# Editing a nanobody against aminoglycoside N(6')-acetyltransferase type 1

Target, aminoglycoside N(6')-acetyltransferase type 1: MLFILPLQPSNIQVVASLAVQLWPDTSLDEMLSHYQEVLELGEGTCFLAYKEGQPIGFIELSIRNDYVEGADELPVAYIEGLYIDSDYRQKGLGQMLITRAEQWAVQQGFRQLCSDVEMENQLSILFHEKAGFTEAARIVCFVKNLD

Starting nanobody, numbered sequentially along the chain: QVQLVESGGGLVQAGDSLRLSCAASGRTFRRSADGWFRQALGKEREFVAVIYRSSGSTYYTDSVKGRFTISRDNAKNTVYLQMNSLKPEDTAVYYCARVNHFSPKGQFKAEGYNYWGQGTQVTVSS

Every structure and binding outcome here is computed rather than measured.

## Trial 1: Thr58Leu, Asn100Lys, His101Trp

Is predicted binding preserved, improved, or reduced following Thr58Leu, Asn100Lys and His101Trp?

Result: Greatly reduced. The starting design remains the template, the running best against which each trial is compared.

Binder His101, in CDR3, hydrogen-bonds to target Ser62 and Glu80 and rests against Arg64, while binder Thr58 and Asn100 only graze the surface. The variant cannot be placed reliably, perhaps because tryptophan is too bulky for histidine's polar site.

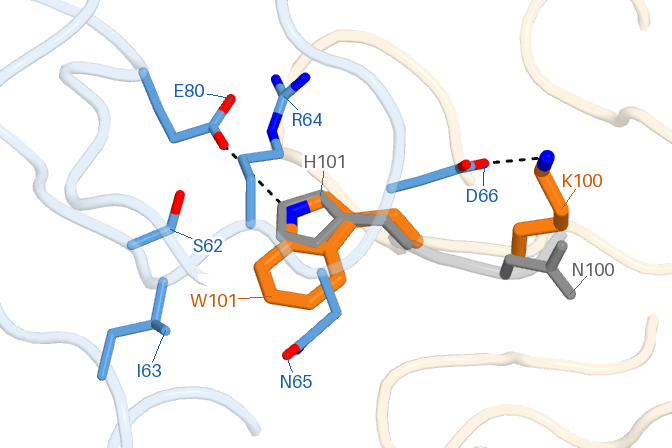
His101Trp and Asn100Lys near target Ser62, Arg64, Asp66 and Glu80, with old side chains gray, new ones orange and target residues blue. Each close-up shows one of several predicted models, with close polar atoms joined by dashes; the text goes by what most predictions agree on, which may be fewer bonds.

## Trial 2: Arg31Phe, Phe102Met, Pro104Ala

Do Arg31Phe, Phe102Met and Pro104Ala enhance predicted binding?

Result: No, they reduce it sharply.

In the template, CDR1 Arg31 forms a salt bridge with target Glu60, which phenylalanine cannot do. Binder Phe102 lies against target His34 and Glu37, and binder Pro104 nestles among target Trp23, His34, Glu60 and Glu80. No dependable pose emerges; lost charge and altered packing may both contribute.

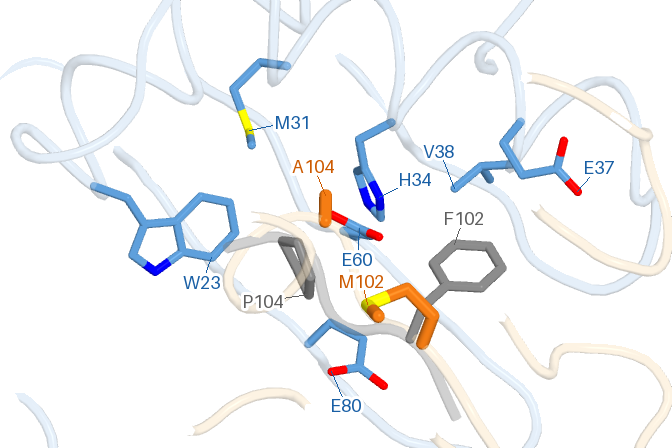
Pro104Ala and Phe102Met overlaid on the template's pose, near target Trp23, His34 and Glu37.

## Trial 3: Ser55Thr, Phe102Val, Pro104Val

What is the predicted effect of Ser55Thr, Phe102Val and Pro104Val on binding?

Result: Strongly negative.

Binder Ser55, in CDR2, hydrogen-bonds to target Glu37 and touches Glu40. Threonine keeps the hydroxyl but adds a methyl group, while the valines remove two rings from CDR3. Losing their packing and proline's rigidity could explain why the variant's position is uncertain.

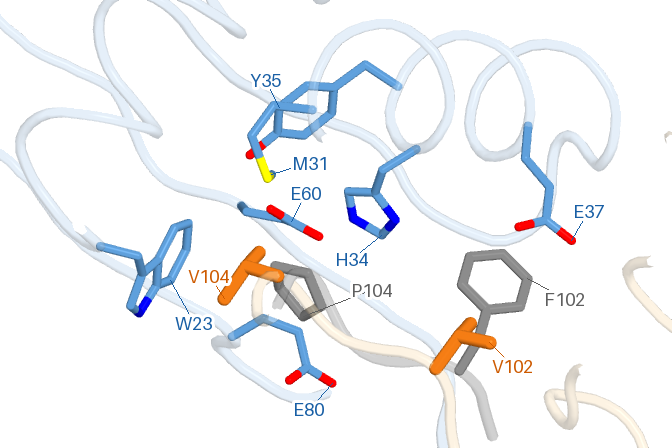
Pro104Val and Phe102Val beside target Trp23, His34, Glu37 and Glu60.

## Trial 4: Ser54Ala, Asn100Ala, Gly106Tyr

Should I prioritize Ser54Ala, Asn100Ala and Gly106Tyr when choosing binders to make?

Result: Yes; predicted binding rises greatly. All three edits enter the template.

Binder Ala54 keeps serine's light touch on target Leu41 but loses that on Glu37, and binder Ala100 still skims target Asp66. Unlike glycine, the new CDR3 Tyr106 brushes target Glu118, which gains a salt bridge with binder Lys105. That bridge may explain the gain, though no single edit can be credited.

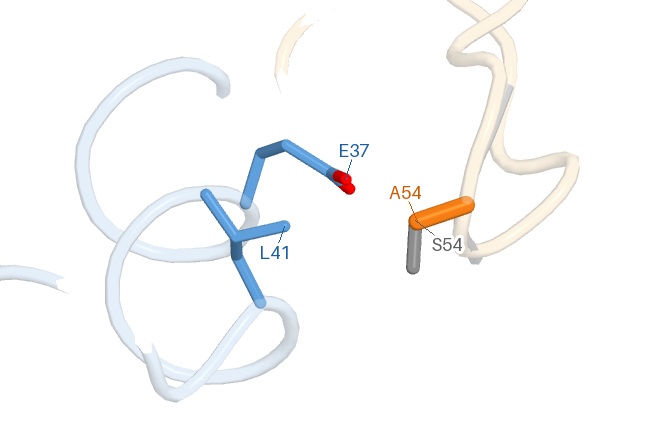
Ser54Ala beside target Glu37 and Leu41.

## Trial 5: Asp34Asn, Ala100Asn, Phe108Arg

Is modelled binding preserved, improved, or reduced following Asp34Asn, Ala100Asn and Phe108Arg?

Result: Much reduced.

Binder Asp34 has no lasting target contact, and Ala100Asn restores the starting residue. Binder Phe108, in CDR3, leans on target Glu30. Arginine might seem a natural partner for that acid, yet no reliable complex results, suggesting that the ring's packing may matter more than opposite charge.

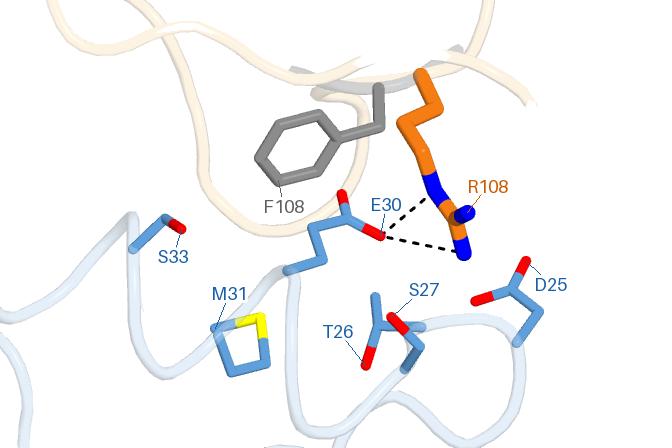
Phe108Arg near target Asp25, Glu30 and Met31.

## Trial 6: Tyr52Met, Ser57Ile, Tyr106Arg

Does the Tyr52Met, Ser57Ile, Tyr106Arg variant enhance predicted binding?

Result: No, it weakens it greatly.

In CDR2, Tyr52 presses against target Glu37, which binder Ser57 only grazes. The edits remove an aromatic ring and put greasy side chains near this acid, a possible reason the pose becomes uncertain. Offering arginine near target Glu118 does not rescue the combination.

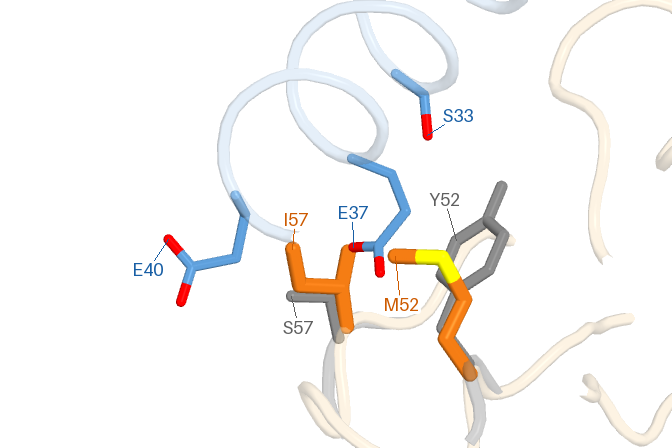
Tyr52Met and Ser57Ile overlaid on the template's pose, near target Ser33, Glu37 and Glu40.

## Trial 7: Ser57Arg, Pro104Leu, Lys105Phe

What effect are Ser57Arg, Pro104Leu and Lys105Phe expected to have on binding?

Result: A strongly negative one.

Binder Lys105 lies against target Trp23 and pairs with Glu118; phenylalanine cannot keep that salt bridge. Leucine may also crowd the site of binder Pro104, whereas Ser57 has little contact to lose. Without a trustworthy pose, these remain inferences.

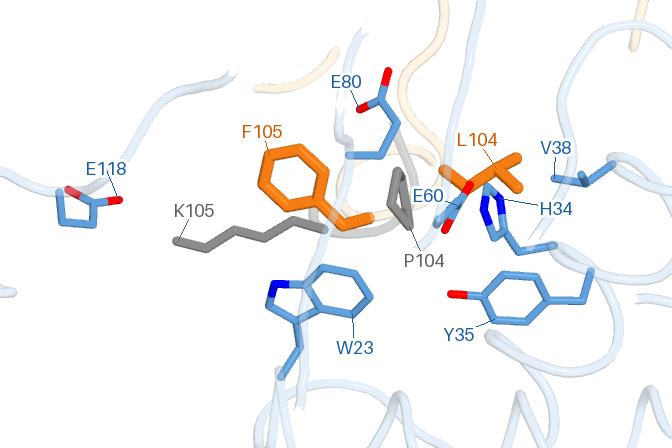
Pro104Leu and Lys105Phe overlaid on the template's pose, near target Trp23, His34 and Glu118.

## Trial 8: Tyr52Lys, Ser55Lys, Tyr59Phe

Should I prioritize Tyr52Lys, Ser55Lys and Tyr59Phe?

Result: No; predicted binding falls steeply.

Binder Lys52 and Lys55 form salt bridges with target Glu37 and Glu40, respectively. Binder Tyr59 covers target Asp29, Glu30 and Ser33, but phenylalanine retains only Glu30.

The nanobody also shifts, gaining contacts such as a hydrogen bond from its Ser103 to target Glu80. However, binder Arg31 loses its bridge to target Glu60, and binder Phe102 leaves target His34 and Glu37. The new charge pairs apparently cannot repay those losses.

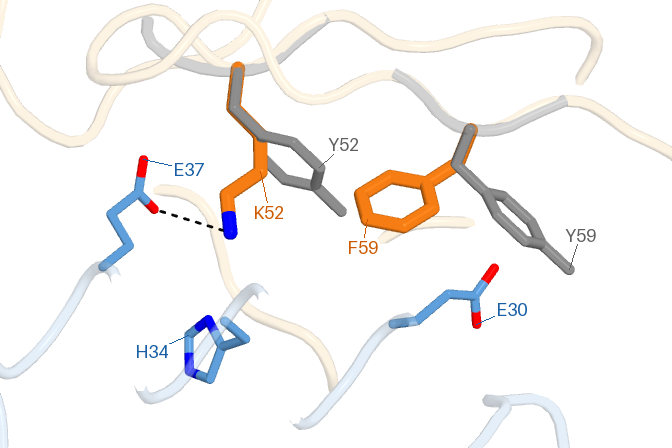
Tyr59Phe and Tyr52Lys near target Glu30, His34 and Glu37, with the template overlaid on the variant's pose.

## Trial 9: Ala100Asn, Gln107Val, Ala110Pro

Is predicted binding preserved, improved, or reduced following Ala100Asn, Gln107Val and Ala110Pro?

Result: Improved. These CDR3 edits all enter the template.

The restored Asn100 now hydrogen-bonds to target Asp66. Binder Val107 gives up glutamine's hydrogen bond and packing with target His34, and binder position 110 still has no persistent contact.

Elsewhere, binder Tyr52 gains a hydrogen bond to target Ser33, binder Ser55 adds a backbone hydrogen bond with target Glu37, and binder Phe108 regains target Met31. Valine and proline might steady the loop, but their contributions are not isolated.

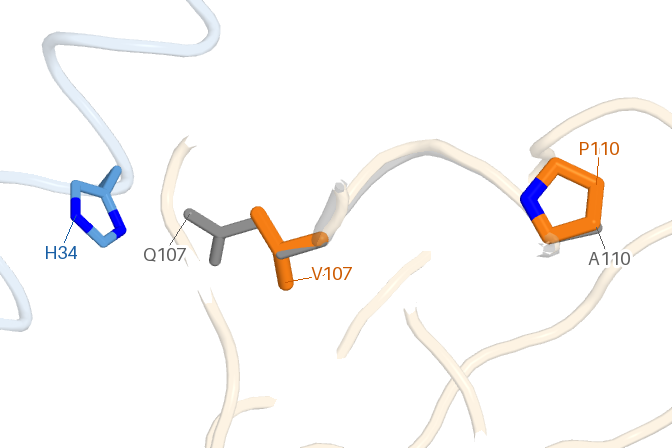
Gln107Val and Ala110Pro with target His34.

## Trial 10: Ser55Arg, Ser57Pro, Tyr106His

Do Ser55Arg, Ser57Pro and Tyr106His enhance modelled binding?

Result: No, they reduce it severely.

Binder Ser55 holds target Glu37 through side-chain and backbone hydrogen bonds, while binder Ser57 and Tyr106 make only glancing contacts. The variant finds no convincing placement, possibly because arginine is too long or proline distorts CDR2.

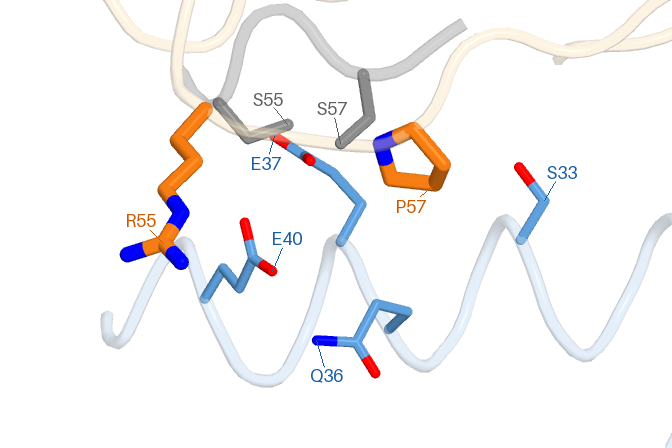
Ser55Arg and Ser57Pro overlaid on the template's pose, near target Glu37 and Glu40.

## Trial 11: Tyr52Phe, Phe102Leu, Phe108Leu

What is the computed effect of Tyr52Phe, Phe102Leu and Phe108Leu on binding?

Result: Strongly negative.

Though conservative, these edits leave the pose unresolved. Tyr52Phe deletes the hydroxyl available to bond with target Ser33. The leucines remain hydrophobic but may fit less well than flat rings against the target's helical Glu30, Met31, His34 and Glu37.

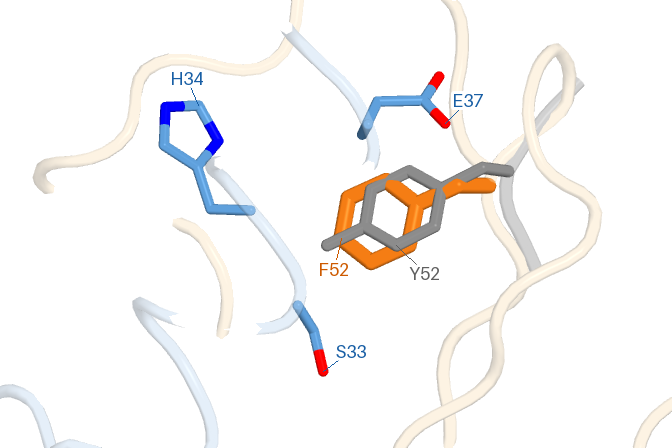
Tyr52Phe beside target Ser33, His34 and Glu37.

## Trial 12: Tyr52Gln, His101Trp, Pro104Leu

Should I prioritize a binder carrying Tyr52Gln, His101Trp and Pro104Leu?

Result: No; expected binding drops sharply.

The template's His101 now hydrogen-bonds to target Ser62, Arg64 and Glu80, and its Pro104 also meets target Glu80. Enlarging both may crowd this patch, while glutamine lacks the ring that lies on target Glu37. No reliable pose is available to separate these effects.

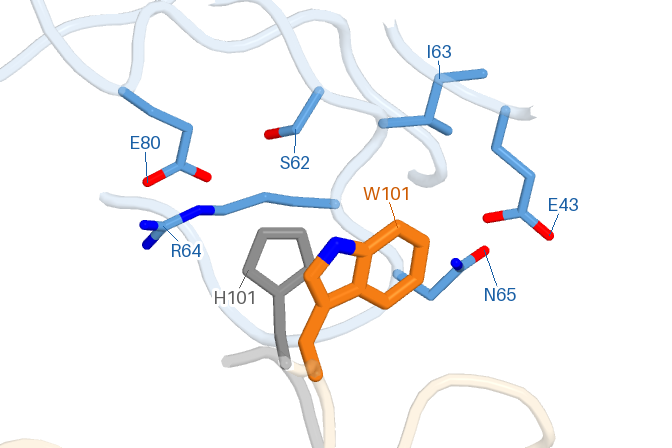
His101Trp overlaid on the template's pose, near target Ser62, Arg64 and Glu80.

## Trial 13: Ser55Thr, Tyr59Asn, Pro104Ser

Is predicted binding preserved, improved, or reduced following Ser55Thr, Tyr59Asn and Pro104Ser?

Result: Greatly reduced.

The variant's placement is uncertain. Asparagine probably cannot match tyrosine's reach across target Asp29, Glu30 and Ser33, and serine lacks proline's ring for packing against target Trp23 and His34. Threonine's methyl group might also disturb bonding to target Glu37.

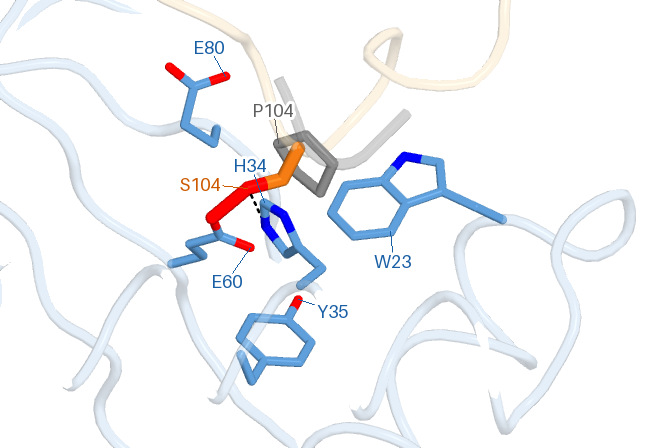
Pro104Ser among target Trp23, His34, Glu60 and Glu80.

## Trial 14: His101Arg, Phe102Arg, Phe108Gly

Do His101Arg, Phe102Arg and Phe108Gly enhance predicted binding?

Result: No, they weaken it greatly.

Binder His101 and Phe102 contact target Glu80 and Glu37, respectively, yet the variant with arginines there has no clear pose. Shape may outweigh charge, although glycine also removes the side chain lying on target Glu30 and Met31.

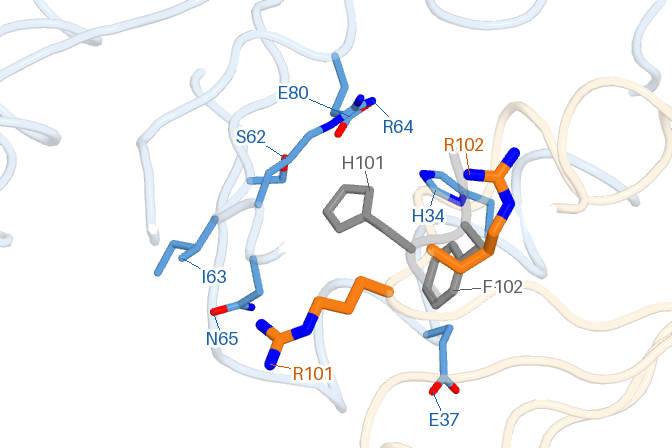
His101Arg and Phe102Arg overlaid on the template's pose, near target His34, Glu37, Arg64 and Glu80.

## Trial 15: Tyr52Phe, Tyr59Ser, Ser103Tyr

What is the predicted effect of Tyr52Phe, Tyr59Ser and Ser103Tyr on binding?

Result: Strongly negative.

Binder Tyr52 and Tyr59 both contact target Ser33; one loses its hydroxyl and the other its ring. Binder Ser103 skims target His34, Arg64 and Glu80, where tyrosine may not fit. Any of these could explain the lack of a dependable complex.

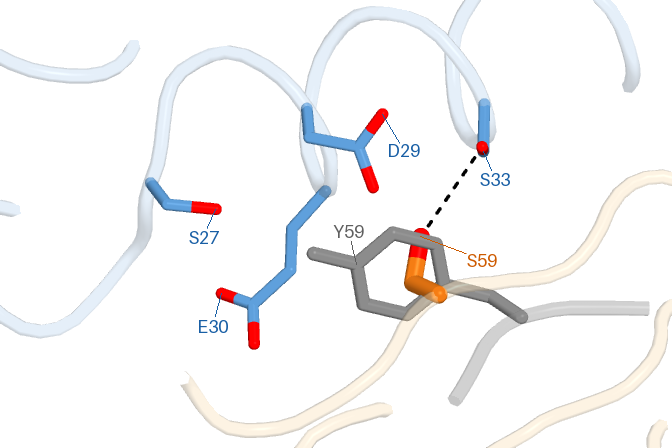
Tyr59Ser beside target Asp29, Glu30 and Ser33.

## The final design: Ser54Ala, Gly106Tyr, Gln107Val, Ala110Pro

The best design comes from trial 9. Its interface is confidently modelled, and it is predicted to bind far better than the start.

Final sequence: QVQLVESGGGLVQAGDSLRLSCAASGRTFRRSADGWFRQALGKEREFVAVIYRASGSTYYTDSVKGRFTISRDNAKNTVYLQMNSLKPEDTAVYYCARVNHFSPKYVFKPEGYNYWGQGTQVTVSS

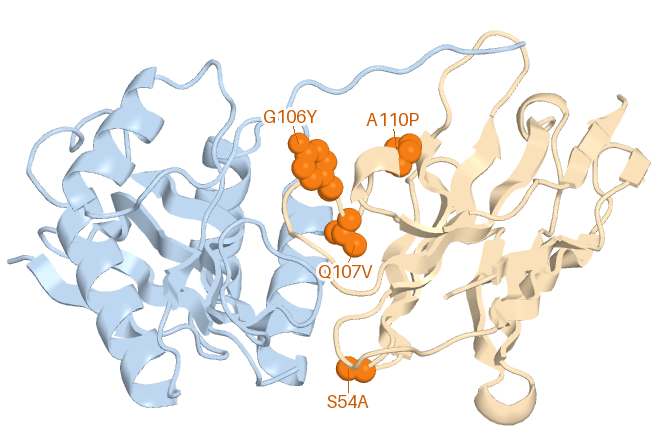
The final complex, with the target pale blue, the binder pale orange and side chains that differ from the start as orange spheres.

## What this target wants

The predictions favor a closely fitting CDR3 on this acidic surface. Polar Asn100 and His101 supply hydrogen bonds, aromatic Phe102 and Phe108 cover the target's helix, and compact Pro104 sits against target Trp23 and His34. In CDR2, they favor tyrosines at 52 and 59 and a small, hydrogen-bonding serine at 55. Binder Arg30, Arg31, Lys105 and Lys109 provide positive partners for target Glu43, Glu60, Glu118 and Asp25, respectively.

The predicted gains come from editing mostly peripheral positions. Combinations that replace the core rings or add more positive charge fare poorly and are best avoided. Because every trial combines edits, these preferences for individual positions remain inferences.